The binder covers a patch where a short helix runs into a loop, beside a second loop that carries acidic side chains. The target is an SGNH hydrolase-type esterase domain-containing protein from Peronosporaceae, and the binder is a nanobody. Binding labels here come from assessing the interfaces of predicted structures, so structures and outcomes alike are computed, not measured.

Target sequence: MVTRYRWFIDSALPVIKRELSGEVRPPSLITLWLGANDAALPDGTAARQHVPLAAYKDNLVTIVHTFQTKAPEACILLITPPHVDDAVRKLCSPSGCADRTDAAAGEYARACVEVARDLGMNVLDLYSFFHMLPEKDRAACLDDGLHFTAMGNRLVDEQLQAKISEVFPGLRKQLEAWQFPDFHIWIDA

Starting nanobody: QVQLQESGGGLVQAGGSLRLSCAASGRSIRNYRMGWFRQAPGKEREFVTAISSDGSTANYADSVKGRFTISRDNAKNTAYLQMNSLKPEDTAVYYCAGAIEVPGRPGRDRVYWGQGTQVTVSS

In silico complex, binder last:
């Protein structure tokens, strides 16, 4: 299935073309936040979104190499899939069958970290971050067990800013002039 | 905004029965999938059961299947949990929840929560 790869191209290319329009410089930062939909269970109600784990890893490698070619000066940060609230997903699934689980999200998060290590890329491990929170706080970050509440979005933003300052310290000055972060790949459910 | 209020909790001996009610106000629940969750002291909140907006499909956690029955009365804007053959392990705060059921629309569903009602099953 190449739906997520084509969606990535459709989401990423408009930003890249804008930066190369002849009036702007290449992007300074590219964040890759993929895998929440790819981790959809193959036999659940969102099975059409499922991407096998090996293909997810290969797609990440391909995407990173594509950006290294098209935007060689950009800093690249991988971001793992976050946690899932298994109990709430059972309420929100129309069939009552699981469409996502926290265990599957963790499997893809670990694969994302592994790919980042193998490629020498920086990674923000949101899955591990949310699992270090008390259960009640972790649960309050998700609305329907998958999408972030305002609290969840705030914590993600704080973690992203902290990670960028940690691993790309020279980039912080540049980002004061730009909306932060200046480029995203979003996974739509 | 829908607001949910649970009632019917209390103390019951093992083997007994209780019926919980979840009264909704502010909006009709006819388009909402309604469910029950529970949280025992020191444990994570767990799914108990849910019922579709039209009442045609219900699913249950394995630990309660055959003992608990979810139902709804959309005219009374209320969901119910009939709990039979109660065990000490069923002791928990029980929460009602509702999620809007919008077929075919991608995106998030907002989940609304009740305040919880205590169920205590003595041995």
């Amino acid at each position: 299935m190449v739906t997520r790869y084509r969606w990535f191209i459709d989401s990423a290319l408009p930003v890249i073309k804008r930066e190369l329009s002849g009036e702007v410089r290449p992007p300074s930062l590219i964040t890759l936040w993929l895998g929440a939909n790819d981790a959809a269970l193959p036999d659940g109600t969102a099975a059409r979104q499922h991407v096998p784990l090996a293909a997810y890893k290969d797609n990440l490698v391909t995407i990173v190499h594509t950006f290294q070619t098209k935007a060689p000066e950009a800093c690249i940060l991988l971001i793992t899939p976050p946690h899932v609230d298994d109990a709430v997903r059972k309420l929100c699934s129309p069939s009552g069958c699981a469409d996502r689980t926290d265990a599957a999200a963790g499997e893809y998060a670990r694969a994302c970290v592994e790919v980042a290590r193998d490629l020498g890329m920086n990674v923000l491990d949101l899955y591990s971050f949310f699992h270090m929170l008390p259960e009640k706080d972790r649960a309050a970050c998700l609305d329907d067990g998958l999408h972030f509440t305002a609290m969840g979005n705030r914590l993600v933003d704080e973690q992203l800013q902290a990670k960028i300052s940690e691993v790309f310290p020279g980039l912080r000055k540049q980002l004061e002039a730009w909306q932060f972060p200046d480029f995203h790949i979003w996974i739509d459910a | 905004q829908v607001q949910l209020q649970e009632s019917g909790g209390g103390l019951v001996q093992a083997g007994g029965s209780l019926r919980l009610s979840c009264a909704a106000s502010g909006r009709s629940i006819r388009n909402y999938r309604m469910g029950w969750f529970r949280q025992a002291p020191g444990k994570e909140r767990e799914f108990v059961t849910a019922i579709s907006s039209d009442g045609s499909t219900a699913n249950y956690a394995d630990s309660v299947k055959g003992r608990f029955t979810i139902s709804r009365d959309n005219a009374k804007n209320t969901a119910y949990l009939q709990m039979n053959s109660l065990k000490p392990e069923d002791t928990a705060v029980y929460y009602c929840a509702g999620a809007i059921e919008v077929p075919g629309r991608p995106g998030r569903d907002r989940v609304y929560w009740g305040q919880g009602t205590q169920v205590t099953v003595s041995s």

Numbering runs sequentially along each chain, not by an antibody scheme. The target's helix spans A87 to C92, the following loop S93 to G96, and the second loop includes D143, D144, H147 and F148. Every change is made to the binder's running best, initially the starting design.

## Design 1

What does an aromatic ring in CDR1, R33F, do?

Prediction: It strongly destabilizes the modelled complex. R33 lies against target L91 and hydrogen-bonds to its backbone. Phenylalanine offers a nonpolar surface but no side-chain donor, and the variant finds no reliable binding position.

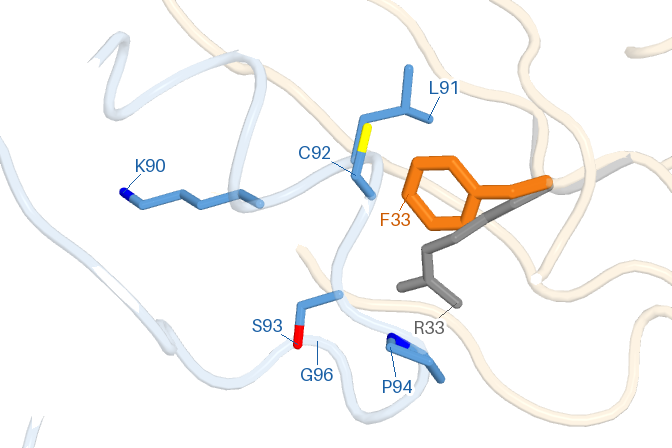
R33F laid onto the earlier pose near target K90 to P94, with the old side chain gray, the new one orange and target residues blue. Each close-up shows one of several predicted models, with close polar atoms joined by dashes; only those that persist from model to model count as bonds in the text.

## Design 2

How does R108T, in CDR3, fare?

Prediction: Predicted affinity falls sharply. R108 rests on target H147 and hydrogen-bonds to the backbone of F148. Threonine is probably too short to do either, and the placement of the binder becomes uncertain.

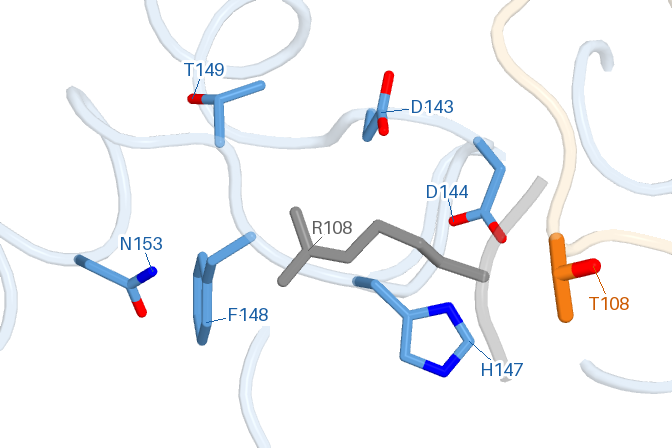
R108T near target D143, D144, H147 and F148.

## Design 3

What about a polar amide at position 33, R33Q?

Prediction: This is predicted to be very harmful, with no convincing complex. Glutamine can donate hydrogen bonds, but it is shorter than arginine and uncharged. Polarity alone seems insufficient to replace R33 beside target L91.

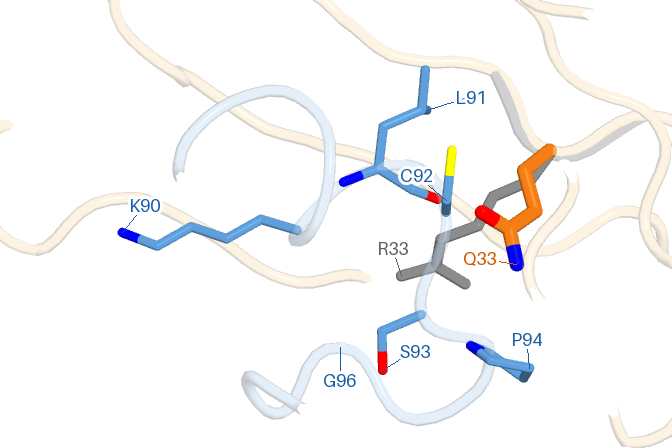
R33Q laid onto the earlier pose near target L91, C92 and P94.

## Design 4

What follows from trimming a CDR3 side chain with V111A?

Prediction: The change is predicted to diminish binding greatly, leaving the docking unresolved. V111 touches target D144 and makes a backbone hydrogen bond to D143. Alanine keeps the backbone atoms, so valine's branched shape may be what holds this segment in place.

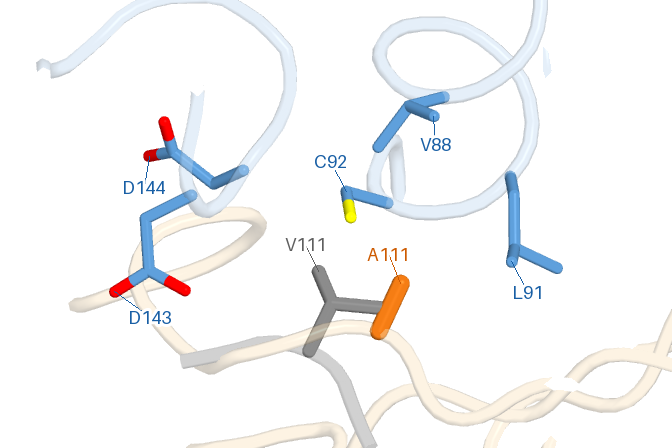
V111A near target V88, L91, D143 and D144.

## Design 5

How does the large ring system of R108W compare with arginine?

Prediction: Predicted affinity drops steeply, and no dependable arrangement emerges. Tryptophan could in principle stack on target H147, but like threonine it lacks the flexible, charged arm that reaches the F148 backbone.

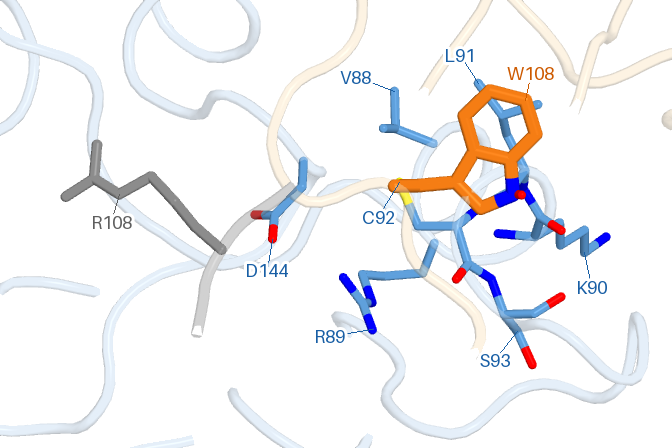
R108W laid onto the earlier pose near target V88 to S93 and D144.

## Design 6

What happens when R33G/G107S moves glycines around in CDR1 and CDR3?

Prediction: The pair is predicted to destabilize the complex severely, and the model cannot place it with confidence. R33G removes the side chain that meets target L91, while G107S restricts a flexible position grazing H147. Their effects cannot be separated.

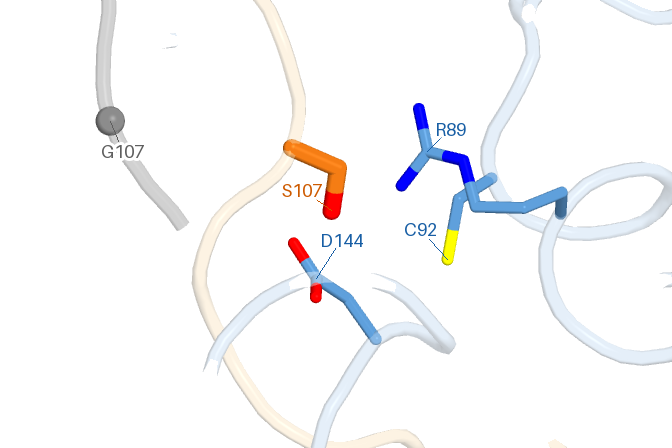
G107S laid onto the earlier pose near target R89, C92 and D144.

## Design 7

And if two CDR3 arginines change together, R108W/R110D?

Prediction: Modelled binding diminishes drastically, with no trustworthy fit. R110 forms a salt bridge with target D143, so aspartate would trade attraction for repulsion. R108W already fares very poorly alone, however, so the cost of the charge reversal is unknown.

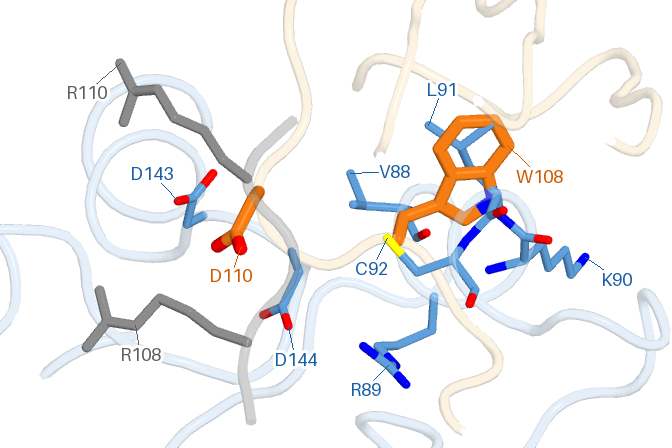
R108W/R110D laid onto the earlier pose near target R89, C92, D143 and D144.

## Design 8

What comes of R105S, elsewhere in CDR3?

Prediction: It is predicted to boost binding greatly. Neither arginine nor serine touches the target consistently here, although binder D109 gains contact with target C92. The contacts do little to explain so large a gain; the smaller residue may let the loop settle differently. R105S is carried forward in the new running best.

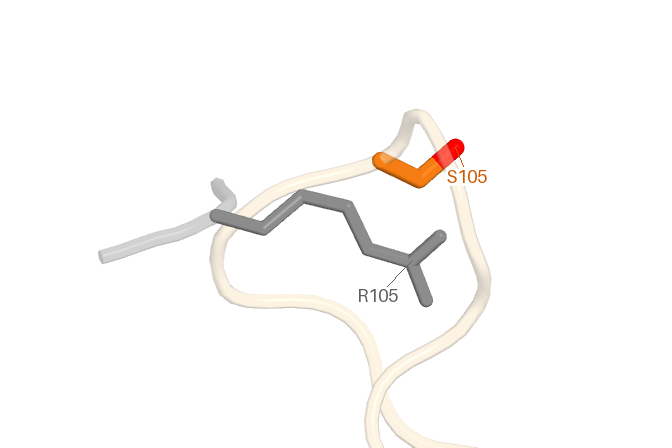
R105S, with the old binder laid onto the new pose and no target residue close enough to draw.

## Design 9

What is the effect of two new acids, G35E/G107D?

Prediction: Together they are predicted to be highly harmful, and the binding geometry is left in doubt. G35, in CDR1, only brushes target L91, while G107 skims D144 and H147. Placing charges beside a leucine and an aspartate could be costly, as could losing either glycine.

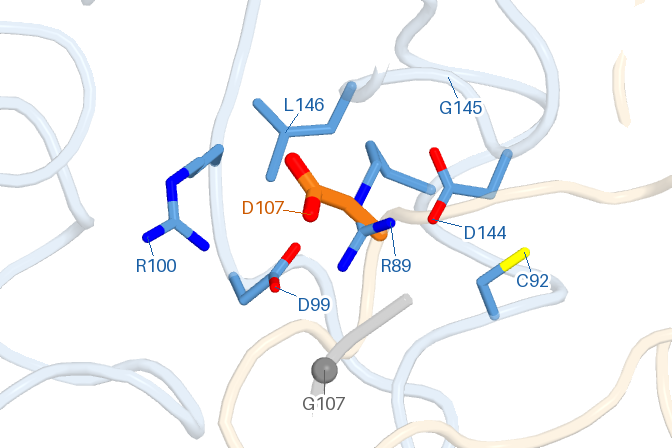
G107D laid onto the earlier pose near target R89, D144 and G145.

## Design 10

How does added nonpolar bulk in CDR3, A99I, play out?

Prediction: Predicted affinity falls a long way. Isoleucine keeps alanine's contact with target L91 and adds C92, while binder R33 gains P94. But binder D109 loses both C92 and its backbone hydrogen bond to D144, suggesting that the extra bulk displaces part of CDR3.

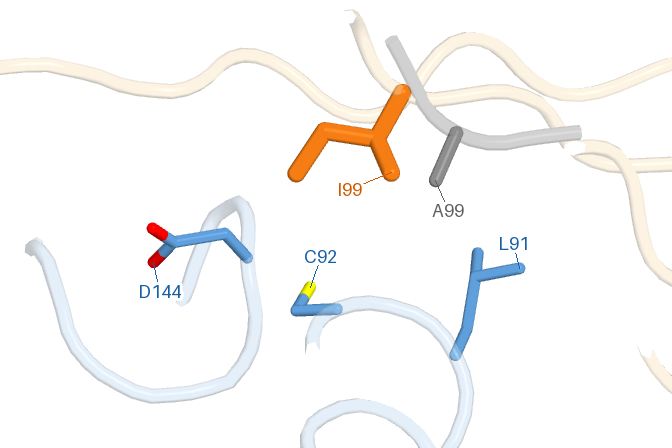
A99I near target L91, C92 and D144.

## Design 11

What does A50Q/D109F, spanning CDR2 and CDR3, bring?

Prediction: The pair is predicted to stabilize the complex. Q50 retains alanine's contact with target L91 and adds hydrogen bonds to the K90 and S93 backbone, where an amide suits the end of the helix. F109 keeps the C92 contact and backbone bond to D144, and now lies against D144 without a competing negative charge.

Nearby, binder F47 gains L91, N59 shifts its hydrogen bonding from the G96 backbone to P94, and R33 gains P94 while losing its bond to L91. Neither change can take sole credit. Both join R105S in the running best.

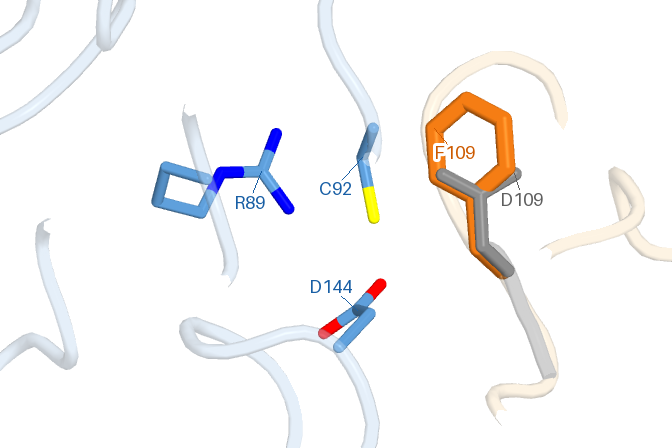
D109F near target R89, C92 and D144.

## Design 12

Where does R33L/A97Q, in CDR1 and at the base of CDR3, lead?

Prediction: It is predicted to diminish binding substantially. L33 touches target C92 instead of L91 and P94, and Q97 presses on L91, which alanine scarcely reaches. Binder F47 loses L91, Q50 loses its bond to K90, and V111 its bond to D143. Either change might be unseating the helix.

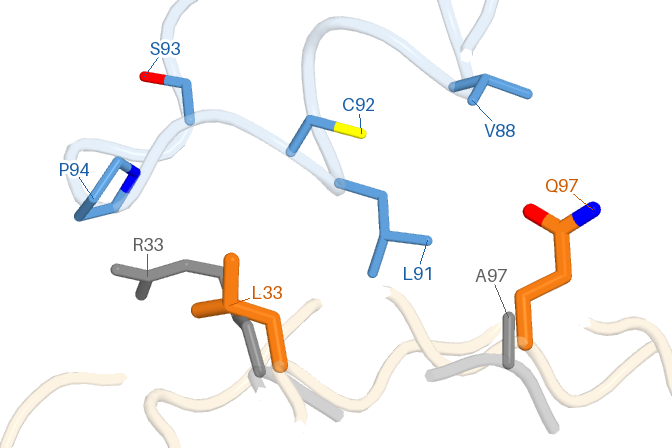
R33L/A97Q near target V88, L91, C92 and P94.

## Design 13

What if G35L puts a leucine beside the target's L91?

Prediction: The modelled complex is greatly destabilized and has no well-defined orientation. Two leucines are chemically compatible, but glycine's slight contact with L91 need not mean there is spare room. Crowding would also fit the result with G35E/G107D.

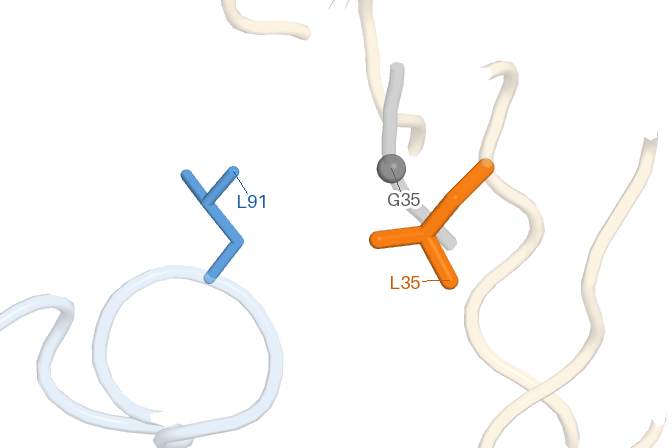
G35L beside target L91.

## Design 14

How does T57I/V111E, in CDR2 and CDR3, turn out?

Prediction: Predicted affinity falls markedly. Position 57 just grazes target P94 with either side chain. E111 hydrogen-bonds to the D144 backbone, but loses valine's backbone bond to D143 and brings a negative charge close to that aspartate. Repulsion is a plausible cause, though T57I is not tested alone.

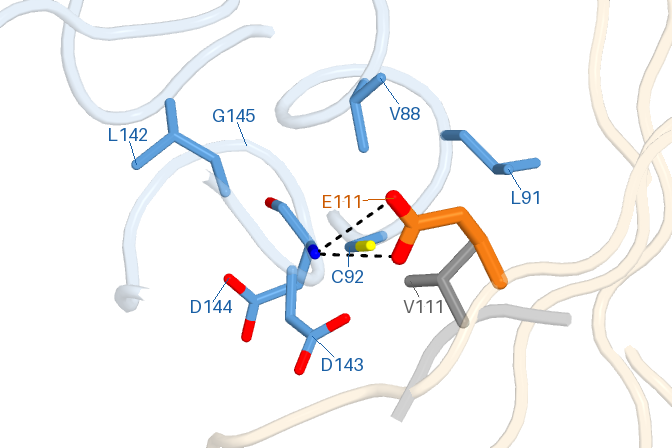
V111E near target L91, D143 and D144.

## Design 15

What does R33I/Q50Y do around the end of the target's helix?

Prediction: It is predicted to be harmful. I33 keeps target P94 but loses L91. Y50 lies against K90, L91 and P94, exchanging glutamine's backbone partners, K90 and S93, for P94. Binder F47 loses L91, and N59 loses G96 and its bond to P94. The ring may crowd its neighbours, but R33I could contribute too.

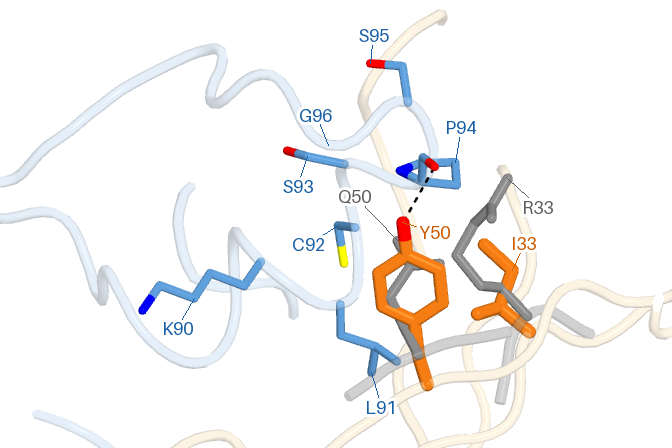
R33I/Q50Y near target K90, L91, S93 and P94.

## Design 16

What happens with tyrosine in CDR2, N59Y?

Prediction: The change is predicted to be harmless, with no clear gain. N59 hydrogen-bonds to the backbone of target P94 and S95. Tyrosine loses those bonds but still covers S95 and G96, where its broad ring may compensate. The running best keeps N59.

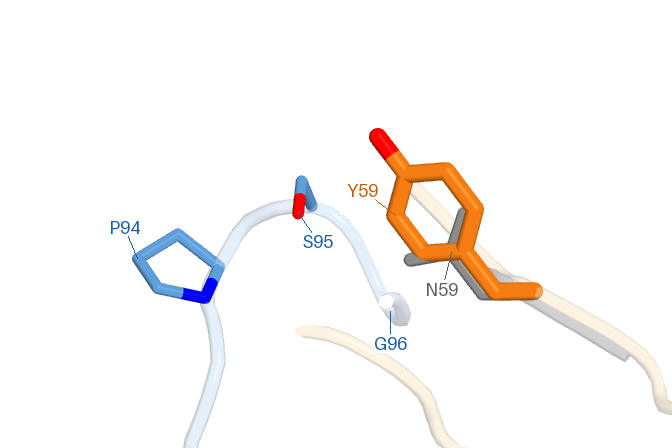
N59Y near target P94, S95 and G96.

## Design 17

What results from two hydrophobic replacements, Q50I/V111W?

Prediction: They are predicted to diminish binding heavily, and no credible docking is found. Isoleucine cannot make Q50's hydrogen bonds to target K90 and S93, and tryptophan may overfill V111's place against D143 and D144. Either could be responsible.

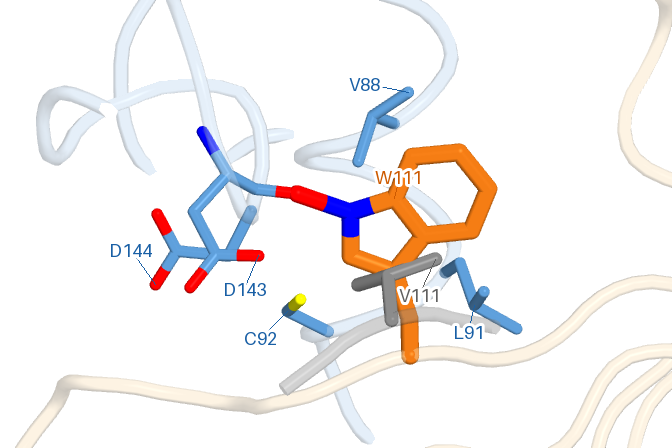
V111W near target V88, L91, D143 and D144.

## The resulting binder

The overall best is design 11, carrying A50Q/R105S/D109F. Its modelled interface is confident, and its predicted binding is far better than the start's.

Final sequence: QVQLQESGGGLVQAGGSLRLSCAASGRSIRNYRMGWFRQAPGKEREFVTQISSDGSTANYADSVKGRFTISRDNAKNTAYLQMNSLKPEDTAVYYCAGAIEVPGSPGRFRVYWGQGTQVTVSS

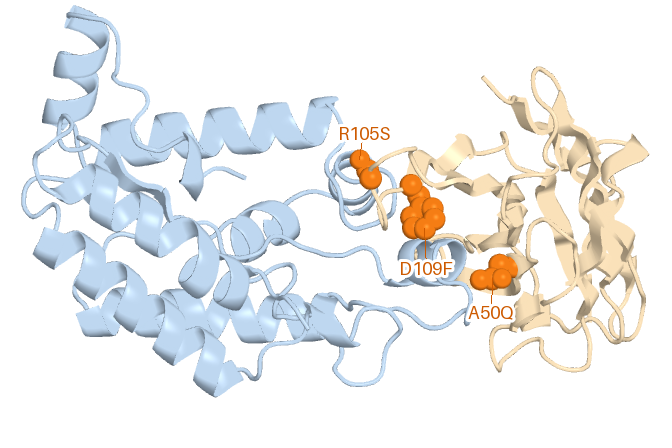
The whole final complex, with the target pale blue, the binder pale orange and side chains that differ from the start as orange spheres.

## What this target wants

The predictions favor a close nonpolar fit around the target's helix. Binder F37, F47 and W113 cover A87, V88 and L91 between them, and binder R45 pairs with target D85, although none of these framework positions is varied. Small residues are favored at binder 35 and 99, beside L91. Arginine is favored at 33, since every design replacing it fares worse. At the helix's end, glutamine at 50 supplies backbone hydrogen bonds, while 59 accepts asparagine or tyrosine.

Along the acidic loop, the predictions favor binder R108 against target H147, R110 paired with D143, and a medium-sized valine at 111. F109 is favored together with Q50, and serine at 105 helps without steady contact. They argue against acids near target D143 and D144, and against added bulk at binder 35 or 99, even when it creates a new contact.